Side-chain swaps in a nanobody against the Z-binding domain of an RNA deaminase

The target was the Z-binding domain of human double-stranded RNA-specific adenosine deaminase.

Target sequence: FLDMAEIKEKICDYLFNVSDSSALNLAKNIGLTKARDINAVLIDMERQGDVYRQGTTPPIWHLTD

Starting nanobody, numbered sequentially like the target: EVQLVESGGGLVQPGGSLTLSCAASGSTFRILIQAWYRQAPGKKRELVAGIARDGNTRYMDSVKGRFTISRDNAKNSVYLQMNSLRAEDTAVYYCAALSLSRNRLAHYWGQGTLVTVSS

In silico complex, binder last:
């Protein structure tokens, strides 16, 4: 299992390459088995200002410029 | 904690070349993404080029084929080779880094270096 730092690193790498993504696509592409595992990390990153989301169906996540 | 120092800006004629450099220093950190942004008068700051730790690069469309970003992980440095410069490339160029330390991400910015492309 990936720890928090590894998950954050993989989120940053993926969003850098594709620009934006749903949580489901992030989880799939970075090797997490459940979107729930990644949503907690994304929300933590959002609170720190590292990412932001647009839309609601589904929310699309971006790296903060 | 991390300091970014840019160099290499200046005045250059259209069609000319310029190399920007950015060195990162500070305490223990892991740089994930290094990038160059630019801001021209009256415009929003825009990403020019970025490079991930694995060497993957991304460029804005208007600079593809003219600019090359590279990084030296051993020196924590990033470079921007700018060729075939045009007047519209005139801007203040900023070095940026996204670092990771103890599960925390941090964004760092340099002070900027001016590039002027003019006859």
């Amino acid at each position: 299992f990936l720890d928090m730092a590894e998950i954050k690193e993989k989120i940053c790498d993926y969003l850098f390459n594709v620009s934006d993504s749903s949580a489901l696509n992030l989880a799939k592409n970075i090797g997490l088995t459940k979107a729930r595992d990644i949503n907690a990390v994304l929300i933590d990153m959002e609170r720190q200002g590292d990412v932001y989301r647009q839309g609601t169906t589904p929310p699309i996540w971006h790296l903060t410029d | 904690e991390v300091q970014l120092v840019e160099s290499g800006g200046g005045l250059v004629q259209p069609g000319g070349s310029l190399t920007l450099s950015c060195a990162a220093s500070g305490s223990t950190f892991r740089i994930l993404i290094q990038a160059w942004y630019r801001q021209a008068p009256g415009k929003k700051r825009e990403l020019v080029a970025g490079i991930a730790r694995d060497g993957n690069t991304r460029y804005m469309d208007s600079v593809k084929g003219r600019f090359t970003i590279s990084r030296d992980n051993a020196k924590n440095s990033v470079y921007l080779q700018m060729n075939s410069l045009r007047a519209e490339d005139t801007a203040v160029y900023y070095c940026a880094a996204l670092s990771l330390s103890r599960n925390r991400l941090a964004h760092y910015w340099g002070q900027g270096t001016l590039v002027t492309v003019s006859s």

All structures and effects described here were predicted by computation, and none was tested in the laboratory.

1. The first mutant carried A52S in the nanobody's CDR2, where the alanine rested against the target's F16. Predicted binding was about the same as for the starting design, which remained the baseline. The serine kept the F16 contact and added a hydrogen bond to target D13, but the binder's D54 now lay close to that same acidic residue. Repulsion between the like charges may have offset the new bond.

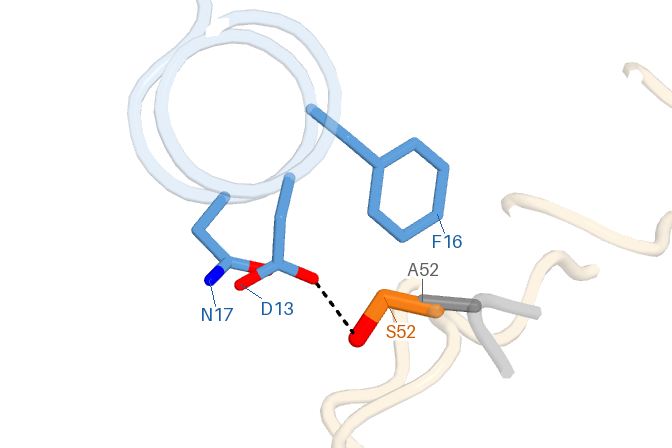
The A52S swap beside target D13, F16 and N17, with the old side chain in gray, the new one in orange and the target's residues in blue. Each close-up shows one of several predicted models, with close polar atoms joined by dashes; the discussion ignores those that don't recur across predictions.

2. Next came R30K+L32K+I51T. In CDR1, R30 had formed a salt bridge with target E9 and L32 had lain against target E9 and C12, while I51 in CDR2 only grazed target F16. The combination was predicted to impair binding and was dropped. No reliable bound structure emerged. Putting a charged lysine into a leucine's packing site was one plausible cause, though no single swap could be blamed.

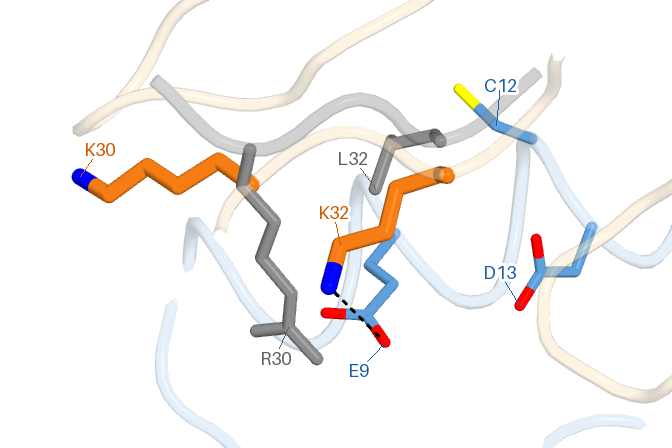
The L32K and R30K swaps with target E9, C12 and D13.

3. L105I altered a CDR3 leucine that nestled among the target's K8, C12 and D50. Small as it was, this swap was predicted to impair binding, so the leucine stayed. The mutant could not be placed on the target with confidence. Isoleucine branches nearer the backbone than leucine and may have fitted this version of the loop less well.

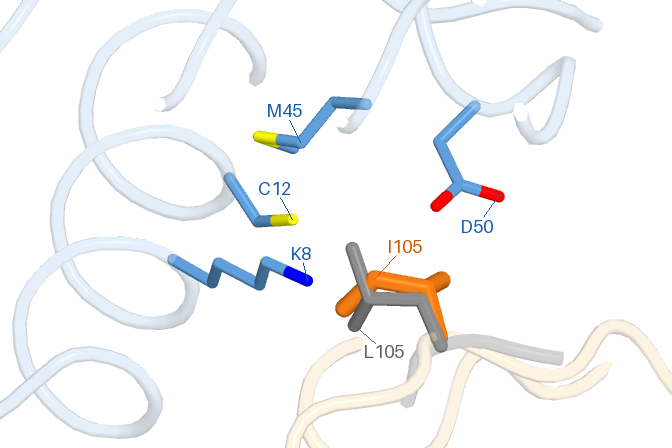
L105I among target K8, C12, M45 and D50.

4. R30K+I33Y+N56H changed the arginine paired with target E9, a CDR1 isoleucine touching target C12 and F16, and a CDR2 asparagine hydrogen-bonded to target N17. Binding was predicted to stay roughly level, and the baseline was retained. The modelled arrangement was too uncertain to show whether each swap was harmless or whether gains and losses cancelled.

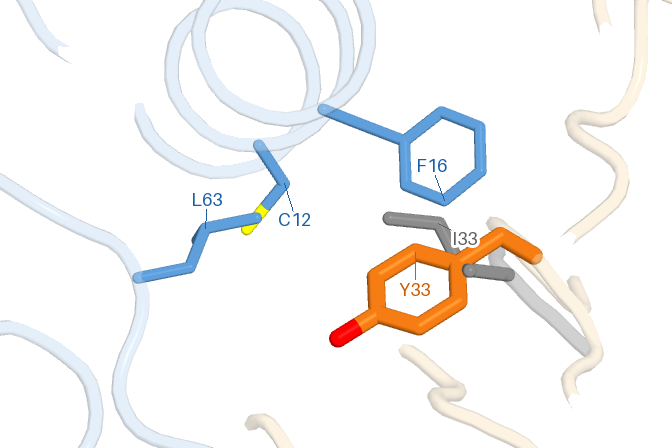
The I33Y swap with target C12, F16 and L63.

5. I33W, on its own, put tryptophan in place of the isoleucine that met target C12 and F16. The prediction was for impaired binding, and the swap was set aside. There was no trustworthy complex to inspect. The large double ring may have been hard to accommodate, although the tyrosine in mutant 4 argued against excluding every aromatic side chain here.

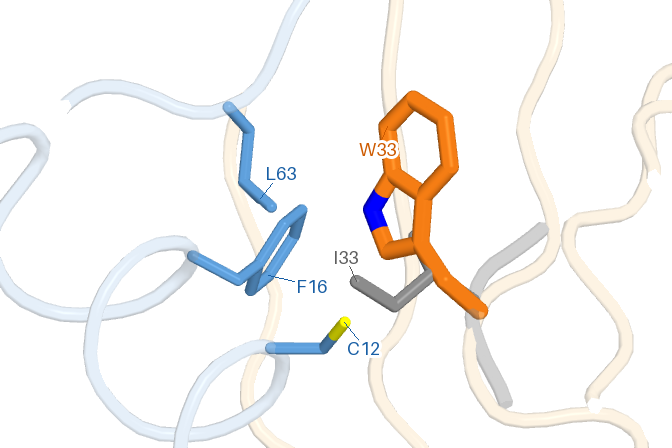
I33W alongside target C12, F16 and L63.

6. N103P replaced a CDR3 asparagine that leaned on target M4 and A5, hydrogen-bonded to the backbone of that alanine, and used its own backbone to bond to target K8. Predicted binding hardly moved, and the asparagine was kept. Proline restricts a loop and cannot donate a hydrogen bond, but without a dependable structure its apparent tolerance went unexplained.

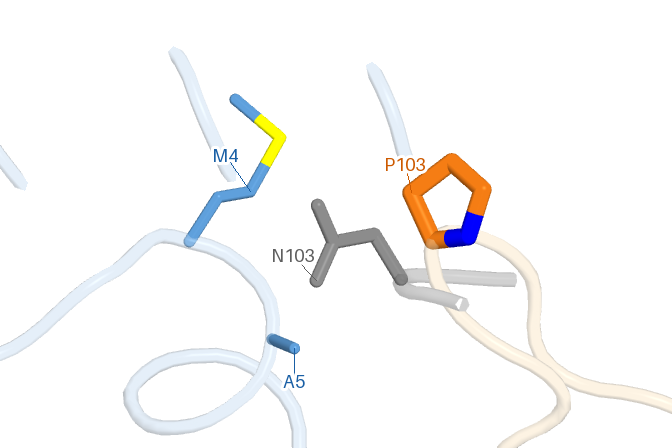
N103P next to target M4 and A5.

7. D54S changed a CDR2 aspartate that had no consistent contact with the target. This swap was predicted to improve binding, and the mutant became the baseline. The serine formed a hydrogen bond to target D13. It probably helped both by offering a hydroxyl to that carboxylate and by removing a negative charge near the acidic helix face bearing the target's E9 and D13.

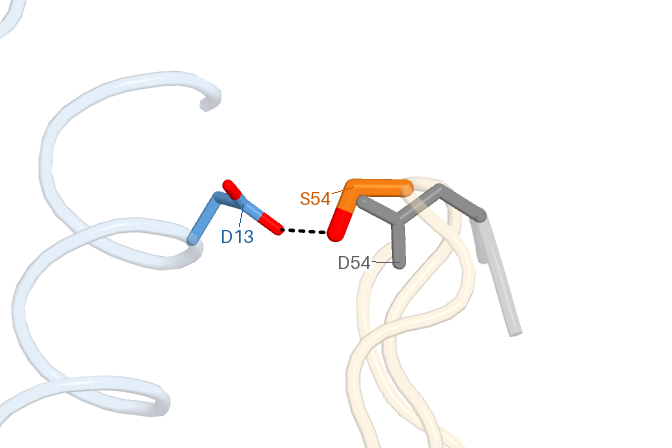
D54S shown with target D13.

8. In CDR3, R104T removed an arginine that hydrogen-bonded to target Q48. The effect on predicted binding was negligible, so the baseline stood. Threonine found no lasting partner, and a salt bridge that the baseline made between binder R53 and target E9 also disappeared. The bond to Q48 therefore seemed to contribute little.

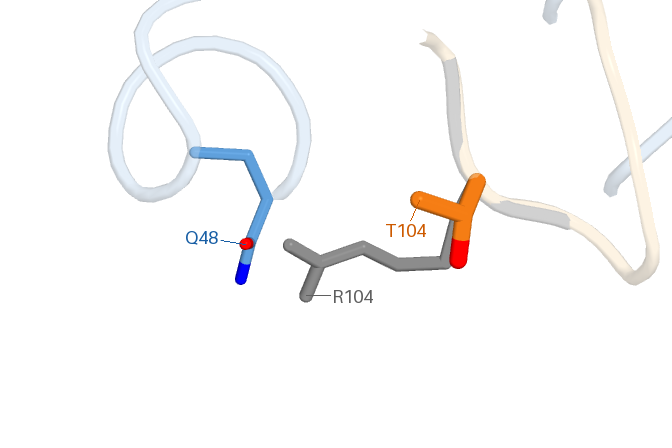
R104T shown with target Q48.

9. R53K exchanged the CDR2 arginine that paired with target E9 for another basic residue. Binding was predicted to be essentially unchanged, and the swap was not adopted. Lysine preserved the salt bridge, suggesting that either positive side chain could serve. Other contacts shifted in both directions: for example, binder Y37 gained a hydrogen bond to target D65, while binder R30 lost its bridge to E9 and binder L98 came away from target C12.

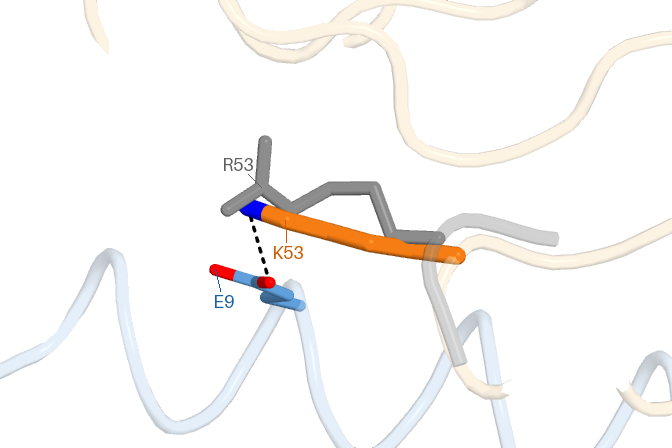
R53K together with target E9.

10. R102G stripped the side chain from a CDR3 arginine that had no regular partner on the target. Improved binding was predicted, and the swap joined D54S in the baseline. The glycine only brushed target A5, and binder R58 lost its hydrogen bond to target S19, so the contacts did not explain the gain. Glycine's backbone freedom may have let the loop settle more comfortably.

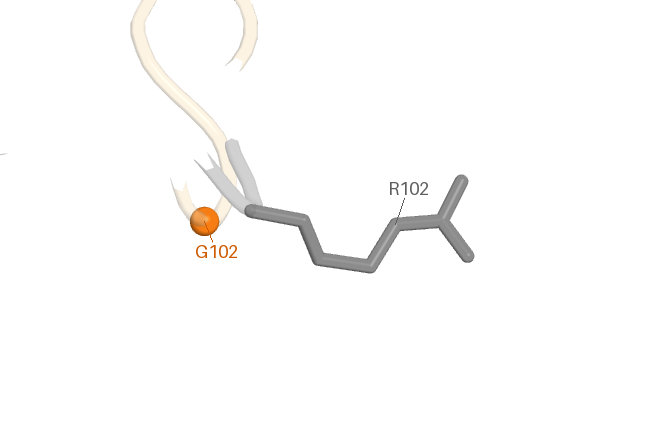
The R102G swap, with no target residue near enough to be drawn.

11. R58K shortened a CDR2 side chain that lay against target F16. This left predicted binding much as it had been, and arginine stayed. The lysine still touched F16 and hydrogen-bonded to its backbone and to target S19, while binder N56 lost its bond to target N17. The polar contacts appeared to have been traded with little net benefit.

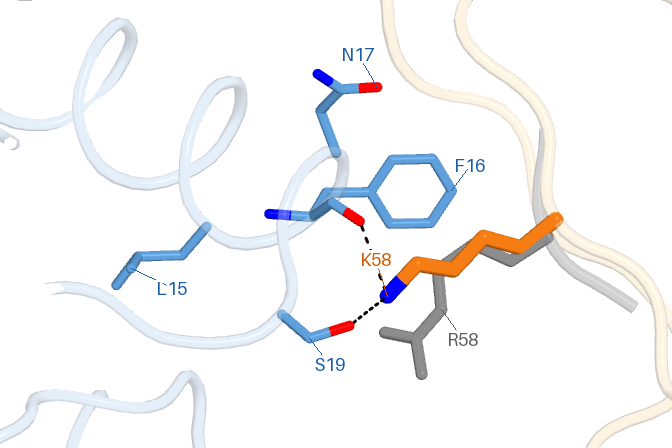
R58K near target L15, F16, N17 and S19.

12. N56G+N103T+H107R spanned CDR2 and CDR3. N56 had touched target F16 and N17 and hydrogen-bonded to the latter. N103 had rested on target M4 while bonding to target A5 and K8, and H107 had lacked a stable contact. Together the swaps were predicted to improve binding, and all three entered the baseline. G56 made only glancing contact, T103 sat against target M4 and A5 and kept the backbone bond to K8, and R107 hydrogen-bonded to the backbone of target T64. Arginine's reach, threonine's compact fit or glycine's flexibility could each have helped, but none was tested alone.

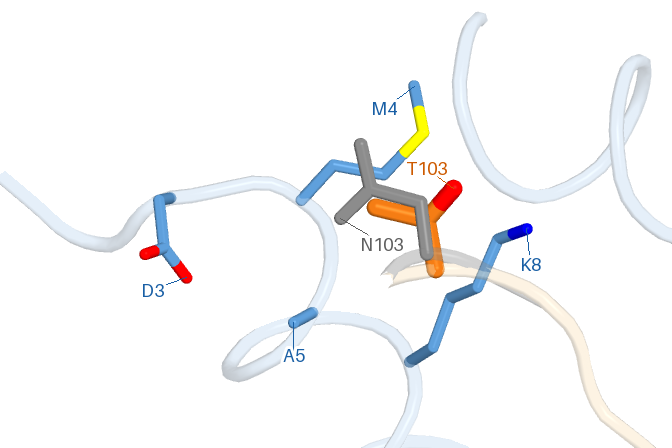
The N103T swap with target D3, M4, A5 and K8.

13. I33L revisited the CDR1 isoleucine, which in this baseline touched target F16. No appreciable change in binding was predicted, and isoleucine was retained. Leucine made the same contact, while binder R107 moved its hydrogen bond from the backbone of target T64 to that of D65. An aliphatic side chain of this size seemed sufficient, whichever way it branched.

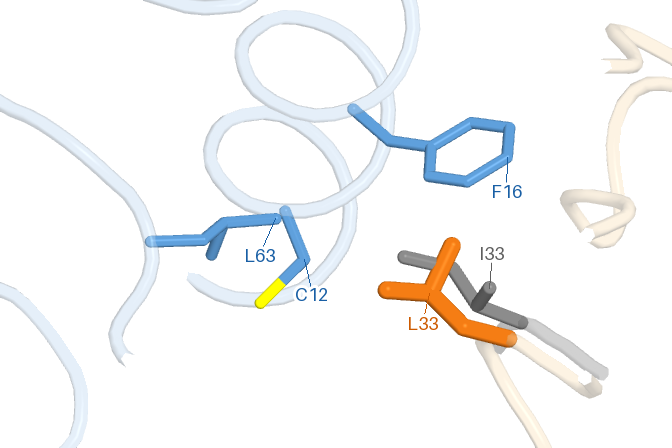
I33L beside target C12, F16 and L63.

14. A52S+R58K+L105I combined swaps previously tried singly. A52 and R58 both lay against target F16, with R58 also bonding to its backbone, and L105 touched target C12 and D50. Predicted binding came out about even, leaving the baseline in place. S52 added contact and a hydrogen bond with target D13, K58 reproduced the arginine's contacts, and I105 met target K8 and D50 but no longer C12. The cost of L105I in mutant 3 thus seemed to depend on context, perhaps eased here by the altered CDR3 or offset by the accompanying swaps.

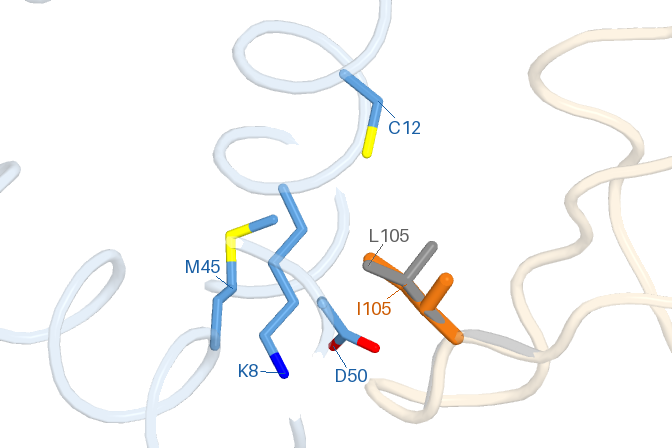
The L105I swap of this combination, with target K8, C12, M45 and D50.

15. L105Y placed an aromatic ring where leucine met target C12 and D50. It was predicted to impair binding slightly and was not kept. The tyrosine touched target K8, C12, M45 and D50 and hydrogen-bonded to the backbones of K8 and C12. Binder R104 gained a salt bridge to target D44 but also approached the positive K8. Meanwhile, the binder's R30, L98 and T103 lost their contacts with the target's E9, C12 and A5, respectively. The larger ring probably won its local contacts at the expense of the surrounding fit.

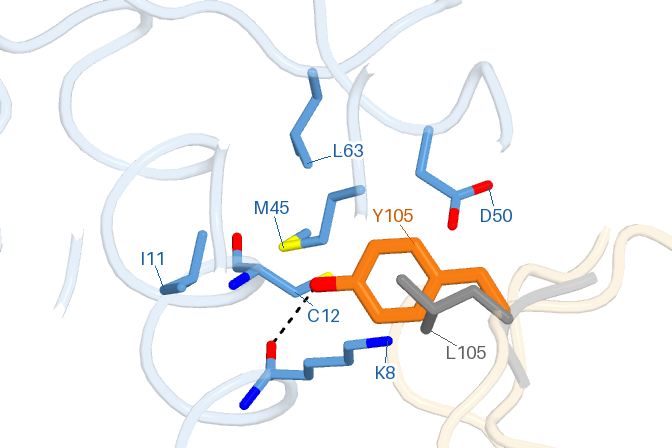
L105Y surrounded by target K8, I11, C12, M45, D50 and L63.

The best design overall was mutant 12, which carried D54S+N56G+R102G+N103T+H107R. It was predicted to bind far better than the starting nanobody, and its interface was modelled with moderate confidence.

Final sequence: EVQLVESGGGLVQPGGSLTLSCAASGSTFRILIQAWYRQAPGKKRELVAGIARSGGTRYMDSVKGRFTISRDNAKNSVYLQMNSLRAEDTAVYYCAALSLSGTRLARYWGQGTLVTVSS

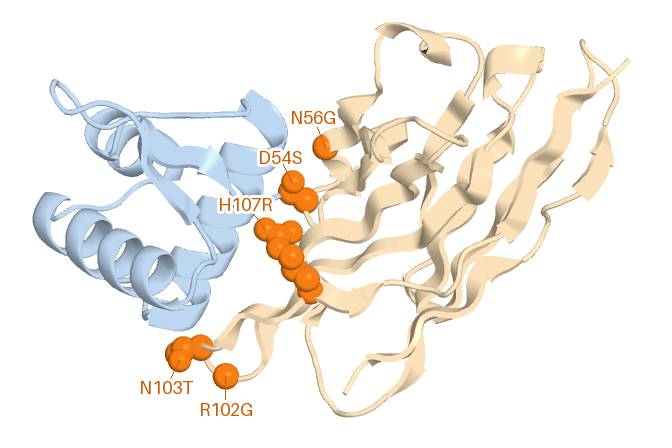
The whole final complex, with the target in pale blue, the binder in pale orange and the side chains that differ from the start as orange spheres.

Taken together, the predictions favored a binder that covered the target's helix with modestly sized nonpolar side chains. The binder's L32, L98 and L105 gathered around target C12, its I33 and A52 met target F16 alongside the long side chain of R58, and its L100 and T103 covered the region of target M4 and A5. Isoleucine and leucine served equally at binder position 33, as did arginine and lysine at 58, whereas leucine was the most dependable choice at 105.

Around that core, the predictions favored complementing the target's acidic residues, with positive side chains at binder positions 30 and 53 facing E9 and a small, neutral hydrogen-bond donor at 54 facing D13. Glycine was preferred to arginine at binder position 102, while G56, T103 and R107 were supported only as a set. The choices to avoid in the binder were aspartate at 54, tryptophan at 33, the R30K+L32K+I51T combination and, more mildly, tyrosine at 105. Extra hydrogen bonds at 52, 58 or 105 brought no predicted gain, so a new contact had to be weighed against what changed around it.